The chemical problem at this site was how to cover exposed hydrocarbon side chains while also satisfying the charged groups and backbone edges that lay among them. The target was an antibiotic biosynthesis monooxygenase domain protein from Stigmatella aurantiaca, and the binder was a 64-residue miniprotein. All structures and binding outcomes described here were predicted by computer, and none was measured.

Target sequence: MVLPGSFRENEYLLGDLATPLLRGSHRIVQLTTDGIVSRRHGRLACAIDGIGTSGGGTMTDKVCVVVRLQTKSGREESLRHLMRSLKEKTLQEEGLLRYEPVQSQQDPTLFFLMEEWTSETVLNTHLARPHMERAFSELKTILAAPLEITYCRAVA

Starting binder sequence: SDEEEVDSPRDRRAARAVRFFRIQMIMNGGQVPERDIRSVIRQLEGVKNPRLREIKRILEELLQ

The predicted pose of the binder on its target:
Amino acid sequence: MVLPGSFRENEYLLGDLATPLLRGSHRIVQLTTDGIVSRRHGRLACAIDGIGTSGGGTMTDKVCVVVRLQTKSGREESLRHLMRSLKEKTLQEEGLLRYEPVQSQQDPTLFFLMEEWTSETVLNTHLARPHMERAFSELKTILAAPLEITYCRAVA
Amino acid sequence: SDEEEVDSPRDRRAARAVRFFRIQMIMNGGQVPERDIRSVIRQLEGVKNPRLREIKRILEELLQ
């Protein structure tokens, strides 16, 4: 499932839970970002980060993931630098089997990241690391569209 | 700990949807359309995992 990435400009209010912000006929909800740069934890963020990382279900099967990233024109080098930094840090993580960022030769703004992990629990732990949260924040200014994550099965 | 007895394909798909929602939330500075919240709630229908059920309740509260 991929969430639509478009939204309108909004003013927002501070709180433990998101405060709805109305703008025309399309309502935008401002959710807290606790747990990234704040010492306060939002109920939603904490609950989501707990899935499959402690006390969750059994996630023993290997998981293959392909991520598609499309940069804004002129931001290709920014993404190359980010991907090199991410690979360097991620190669040190337990349970990583494959981590290959690549760039399309036909469309320089199009990138793919091919990942394989020993289990989905390990992948979920990786996605919750502070440096990954910082990387997601950096992607906001680099990407032209929301990233796409596809869970895959090896064909051969 | 015990395996969650509800680690079904439905629960697994829903968990992936919820984690993707969090990634998009981070990328957009916490701003999400109400329709995206409703979409995640729909994908949480029928889940058995207690953590997924709690997340559904939280999302529903946000829309009240």

The binder lay against the target with its first helix, a loop and short strand, the start of its second helix, and its third helix. Substitutions always refer to the binder, and each variant was built on and compared with the best design so far.

The first variant combined Arg16→Trp and Gln24→Trp in the first helix with Ile37→Val in the second. Arg16 had formed a salt bridge with target Glu120 and rested against Tyr151, Gln24 had grazed target Pro146 and Leu147, and Ile37 had touched target Val29. The predicted verdict was a severely impaired binder, and it was discarded. No reliable placement emerged. Tryptophan cannot supply a salt bridge, but any of the substitutions could have contributed.

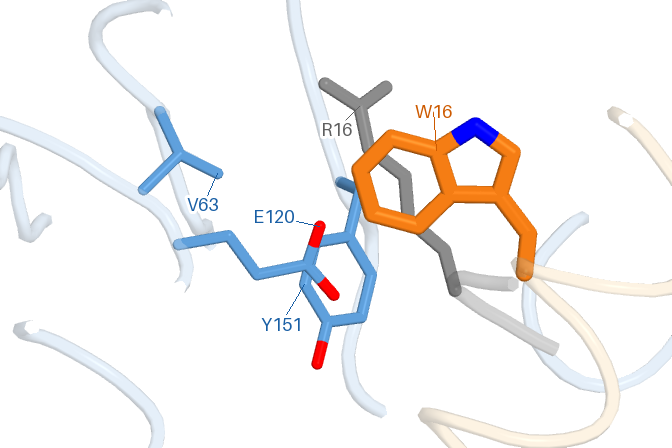
Arg16→Trp near target Glu120 and Tyr151, with the old side chain in gray, the new one in orange and target residues in blue. These views use one predicted model apiece and draw its polar contacts as dashes; some don't hold up in repeat predictions, and the text doesn't count them.

Next came Glu3→Asp in the opening loop, Gln31→Lys in the strand and Ile58→Glu in the third helix. Glu3 had touched target Thr58, Gln31 had met target Ile28 and hydrogen-bonded to Gln30, and Ile58 had lain against target Arg43 and Leu44. The modelled interface was plausibly as stable as before, and the starting design stayed. Asp3 had no lasting contact, while Lys31 kept Ile28 and reached target Tyr12 but lost the hydrogen bond. Glu58 kept its neighbors and added a salt bridge to Arg43, so gains and losses may have cancelled.

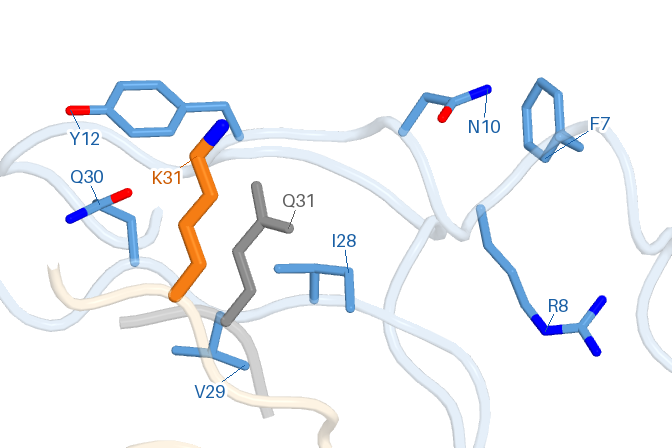
Gln31→Lys beside target Tyr12, Ile28 and Gln30.

Arg22→Tyr and Met27→Ile both fell in the first helix. Arg22 had touched target Ala45 and Ile48 and formed salt bridges with Asp49 and Glu133, while Met27 had sat against target Phe136, Leu139 and Leu147. With these in place, the binder was predicted to bind far worse and was dropped. Tyr22 kept only the nonpolar contacts, and Ile27 exchanged Leu139 for target Ile149. The binder shifted, and Arg16 lost its partners. Removing a positive charge from between two carboxylates seemed the likeliest cause.

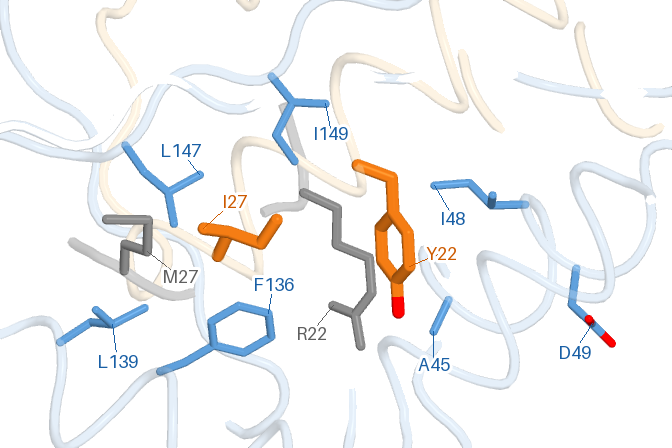
Arg22→Tyr and Met27→Ile with target Ile48, Asp49, Phe136 and Leu147.

Gln24→Lys was paired with Asp36→Asn in the second helix. Gln24 had only brushed target Pro146 and Leu147, and Asp36 had no steady partner. The pair probably left the binder holding less tightly in the model, and it was not kept. Neither new side chain settled against the target, so the contacts did not explain the decline.

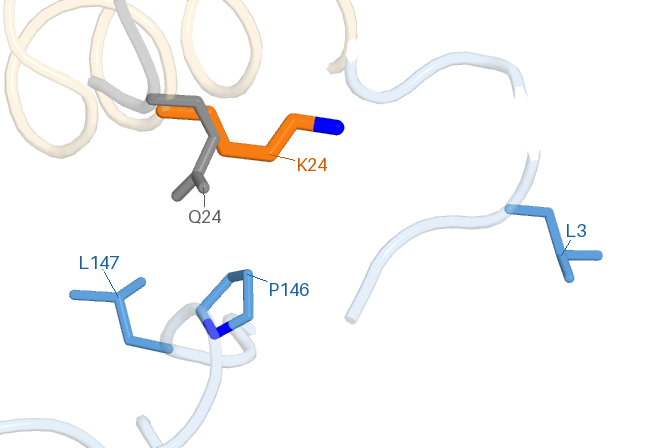
Gln24→Lys near target Pro146 and Leu147.

Another variant joined Phe21→Leu, at a first-helix position resting on target Leu31, with Asp36→Leu, which faced no target residue. The computed outcome for engagement was a loss, and the starting design stood. Leu21 scarcely reached Leu31, Leu36 found no partner, and the binder moved. The smaller side chain at 21 may have left a gap, although the loss of Asp36 could also have mattered.

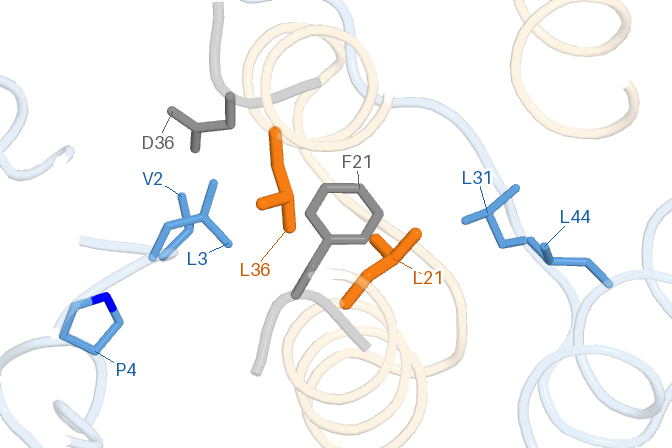
Phe21→Leu and Asp36→Leu with target Leu31 and Leu44.

Arg16→Trp was then combined with Gly29→His in the loop and Gln43→Met in the second helix. Arg16 had engaged target Glu120 and Tyr151, the Gly29 backbone had hydrogen-bonded to target Gln30, and Gln43 had no regular contact. The prediction was a severely impaired binder, which was rejected. Its position on the target was unresolved. Both Trp16 variants had now behaved this way, casting suspicion on the bulky neutral ring without isolating it.

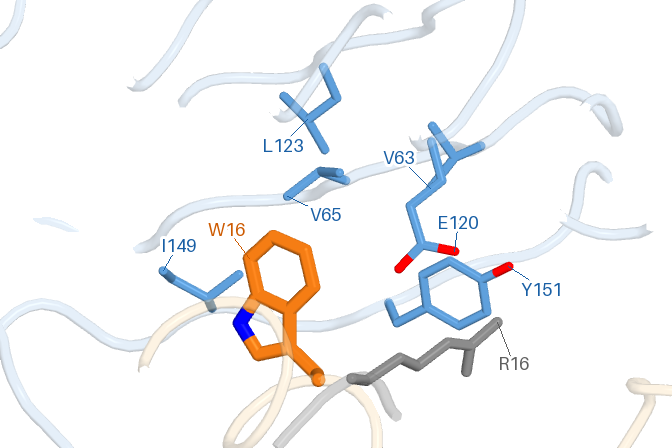
Arg16→Trp with target Glu120, Leu123 and Tyr151.

Phe20→Tyr in the first helix came with Glu61→Arg in the third. Phe20 had lain against target Leu147 and Ile149, and Glu61 had formed a salt bridge with target Arg43. The predicted interface was plausibly more stable, and this became the best design so far. Tyr20 preserved the ring contacts and added a hydrogen bond to the Leu147 backbone, while Arg61 had no steady partner. Binder Arg19 also settled against target Ile51. The hydroxyl was the likelier benefit, since it satisfied a backbone group without sacrificing nonpolar contact.

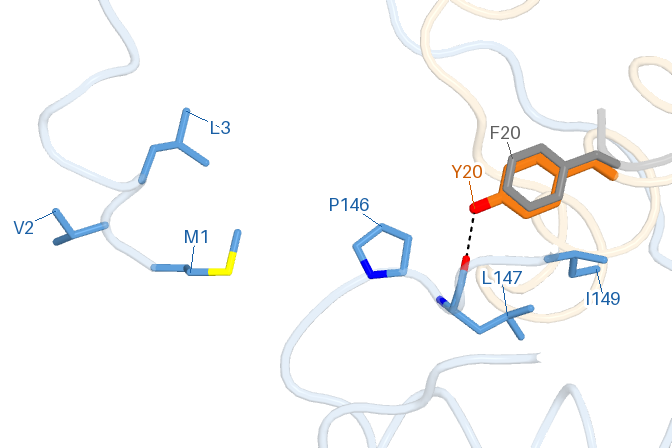
Phe20→Tyr beside target Leu147 and Ile149.

On that background, Arg19→Gln, Arg22→Gln and Met25→Phe altered the first helix. Arg19 had hydrogen-bonded to target Asn124 and the backbones of Ile48 and Ile51, Arg22 had paired with target Asp49 and Glu133, and Met25 had touched target Leu31. So changed, the binder was expected to bind far worse and was set aside. Gln19 kept the Asn124 bond and touched target Leu127 but lost the backbone bonds. Gln22 retained only Ile48, Phe25 merely grazed target Val37, and the binder shifted. Glutamine, shorter and neutral, apparently could not replace arginine's reach and charge.

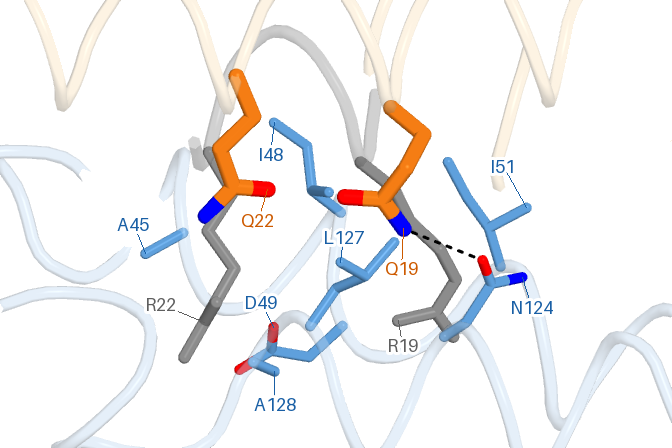
Arg19→Gln and Arg22→Gln among target Ile48, Asp49, Ile51 and Asn124.

Arg16→Gln replaced the partner of target Glu120 and Tyr151, and Leu59→Arg replaced a third-helix contact with target Leu44. The pair probably left the modelled binder holding far less tightly, and it was discarded. No dependable complex was obtained. Losing a salt bridge and pushing a charge toward a leucine were both possible causes.

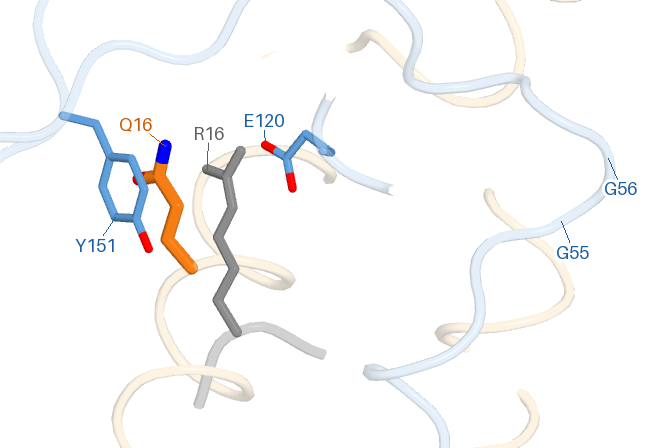
Arg16→Gln near target Glu120 and Tyr151.

The following variant carried Arg19→Gln, Arg22→Asp and Leu59→Tyr. The arginines had bonded to the target's Ile48 to Ile51 stretch, Asn124 and Glu133, while Leu59 had touched target Leu44. The predicted outcome for engagement was a large loss, so nothing was retained. The binder could not be placed with confidence. Aspartate at 22 would be expected to repel target Asp49 and Glu133, though its effect was not separated from the others.

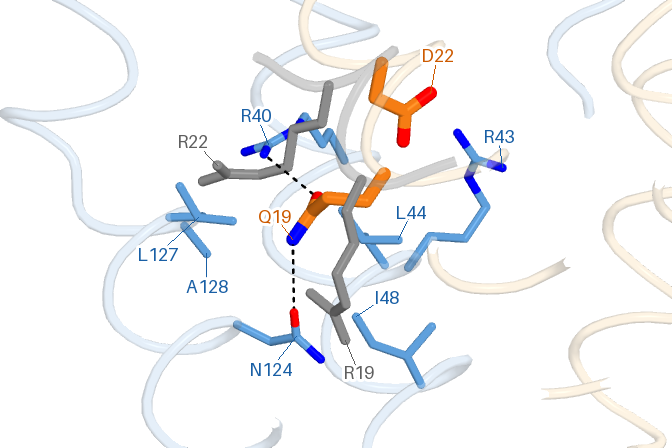
Arg19→Gln and Arg22→Asp near target Ile48, Asn124 and Leu127.

Ile23→Tyr and Ile26→Asn changed first-helix residues that had both leaned on target Phe136, with Ile26 also touching Glu133. The computed verdict was a severely impaired binder, and it was dropped. No trustworthy arrangement resulted. Tyrosine may have crowded the patch, and asparagine would have offered a polar amide to an aromatic surface.

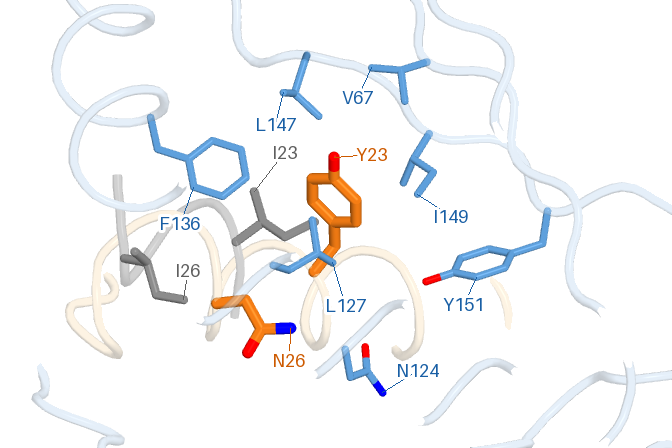
Ile23→Tyr and Ile26→Asn around target Phe136 and Leu147.

Arg16→Gln returned alongside Glu34→Leu and Arg38→Val in the second helix. Arg16 had held target Glu120 and Tyr151, Glu34 had touched target Arg27 and made a backbone hydrogen bond with it, and Arg38 had no steady contact. The modelled interface was plausibly less stable, and the variant was not kept. Leu34 preserved the backbone bond and added target Ser25 and Val29. Gln16 still touched Tyr151 and hydrogen-bonded to Glu120, but binder Arg19 now paired with Glu120 and gave up its backbone bonds to Ile48 and Ile51. Arg16 may therefore have freed Arg19 for those bonds by satisfying the carboxylate itself.

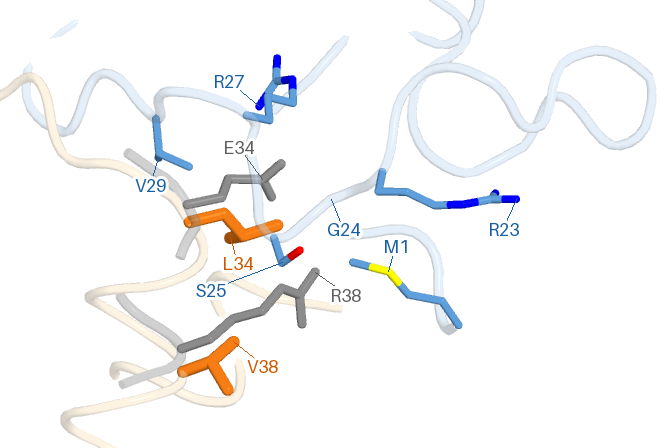
Glu34→Leu and Arg38→Val near target Ser25, Arg27 and Val29.

Arg16→Pro and Met27→Phe were combined with Asn49→Met in a loop. Arg16 had engaged target Glu120 and Tyr151, Met27 had touched target Phe136, Leu139 and Leu147, and Asn49 had no lasting partner. The binder was predicted to bind far worse and was rejected. Its placement was uncertain. Proline would remove the salt bridge and could disrupt the helix, while phenylalanine may have been too large at 27.

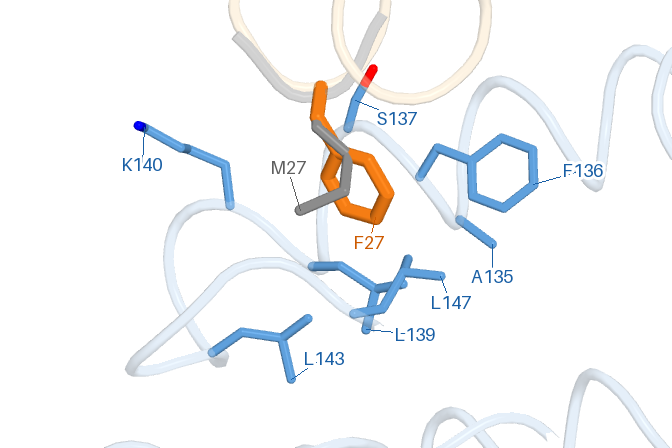
Met27→Phe, overlaid on the earlier design's pose, among target Phe136, Leu139 and Leu147.

Arg12→Phe, Arg22→His and Leu59→Pro came next. Arg12, in the first helix, had no steady contact in this design, Arg22 had bridged target Asp49 and Glu133, and Leu59 had touched target Leu44. These probably left the binder holding far less tightly in the prediction, and none was kept. The binder shifted, with Phe12 meeting target Gly52 and Met59, His22 touching only Leu44, and Pro59 making no steady contact. Binder Arg19 and Ile55 both let go of target Ile51. The new aromatic contact apparently could not offset the lost salt bridges and a helix-breaking proline.

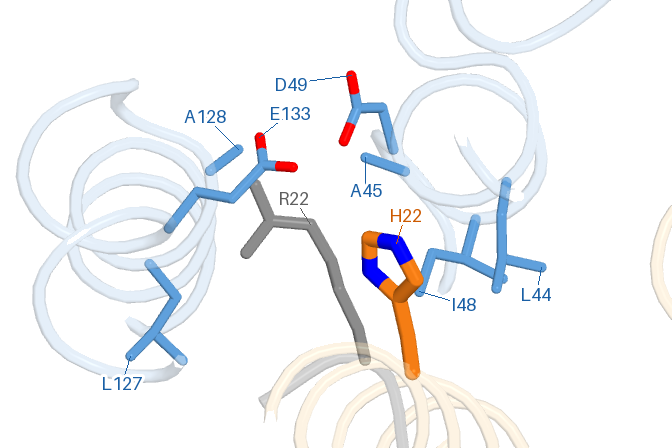
Arg22→His with target Leu44, Asp49 and Glu133.

Gly30→Leu in the loop was paired with Arg35→Leu in the second helix. Gly30 had made a backbone hydrogen bond with target Leu31, and Arg35 had skimmed target Ser25. The predicted outcome for engagement was a large loss, and the pair was discarded. No credible docking emerged. Glycine may have allowed a close approach or a backbone angle that leucine could not.

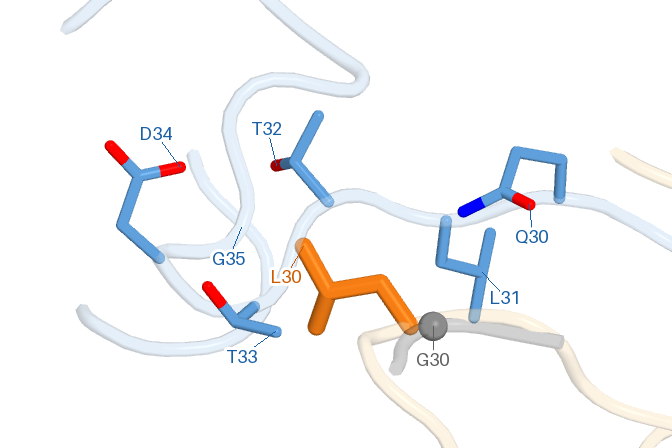
Gly30→Leu, overlaid on the earlier design's pose, beside target Gln30, Leu31 and Thr32.

Glu3→Tyr changed a residue by now without steady contact, and Tyr20→Phe changed the one that touched target Leu147 and Ile149 and bonded to the Leu147 backbone. The predicted verdict was an impaired binder, so Tyr20 stayed. Tyr3 found no partner, and Phe20 kept the ring contacts but lost the hydrogen bond. This mirrored the earlier gain and strengthened the case for the hydroxyl.

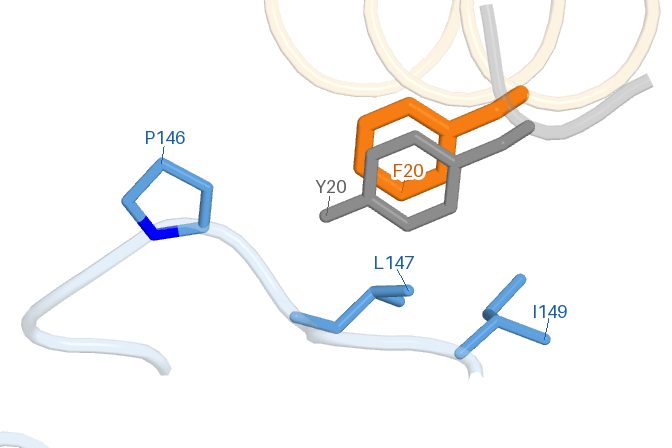
Tyr20→Phe beside target Pro146, Leu147 and Ile149.

Glu3→Asp and Met27→Ile were then combined with Leu62→Ala in the third helix. Glu3 had no steady partner, Met27 had lain against target Phe136, Leu139 and Leu147, and Leu62 had touched target Leu31. The computed interface was plausibly more stable, making this the best design so far. Asp3 remained unengaged, while Ile27 kept methionine's partners and added target Lys140. Ala62 only grazed target Val29 and Leu31, and binder Met25 reached target Leu44. The stiffer isoleucine may have fitted better, or alanine may have relieved crowding. The result also pointed to Arg22→Tyr as the main problem in the earlier Ile27 variant.

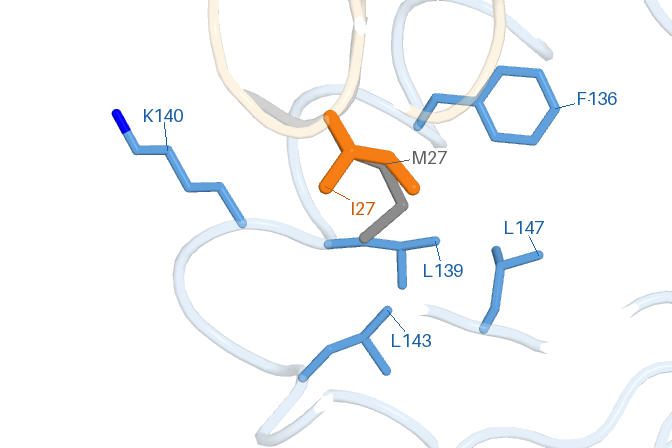
Met27→Ile among target Phe136, Leu139, Lys140 and Leu147.

Pro33→Asp in the strand came with Ile58→Met. Pro33 had rested on target Ile28, and Ile58 on target Arg43 and Leu44. The binder was predicted to bind about the same, and neither substitution was adopted. Asp33 traded Ile28 for a hydrogen bond to target His26, and Met58 kept the same neighbors. Binder Met25 lost Leu44, but binder Arg61 no longer sat close to the like-charged Arg43, so the changes may have balanced.

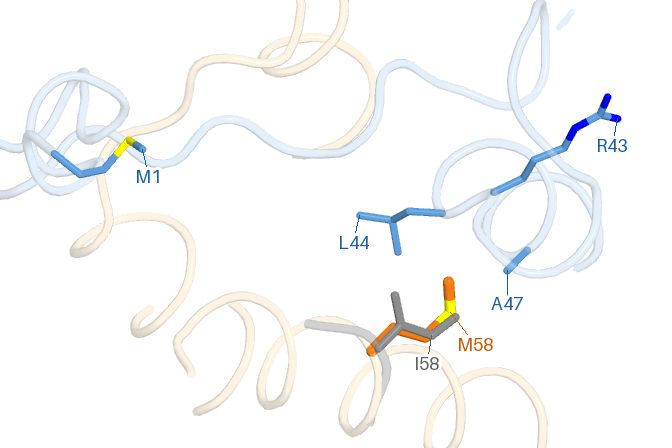
Ile58→Met beside target Arg43, Leu44 and Ala47.

The best design overall carried Glu3→Asp, Phe20→Tyr, Met27→Ile, Glu61→Arg and Leu62→Ala. It was predicted to bind far better than the starting design, with a confidently modelled interface.

Final binder sequence: SDDEEVDSPRDRRAARAVRYFRIQMIINGGQVPERDIRSVIRQLEGVKNPRLREIKRILERALQ

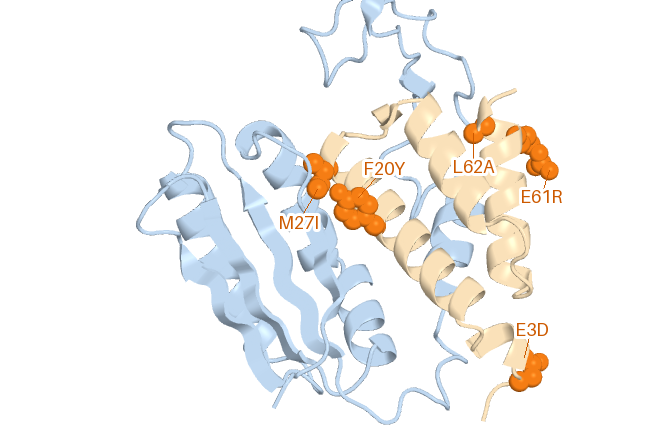
The final complex, with the target in pale blue, the binder in pale orange and side chains that differ from the start as orange spheres.

The predictions favored a first helix with long, positive side chains: Arg16 for target Glu120, Arg19 for the target backbone at Ile48, Asp49 and Ile51, and Arg22 between target Asp49 and Glu133. They favored tyrosine at 20, which both covered target Leu147 and bonded to its backbone, Phe21 against target Leu31, and isoleucines at 23, 26 and 27 around target Phe136. The favored designs also kept Gly30 and the backbone bonds from binder Gly30, Val32 and Glu34 to target Leu31, Val29 and Arg27, along with nonpolar Leu52 and Ile55 near target Ile51. Binder positions 31, 33 and 58 appeared more permissive.

Although no substitution was tested alone, the predictions argued against replacing the three arginines, placing large rings or polar groups against Phe136, putting proline in the helices, or giving position 30 a bulky side chain. Variants with a charge, a ring or a proline in place of binder Leu59 were also consistently disfavored.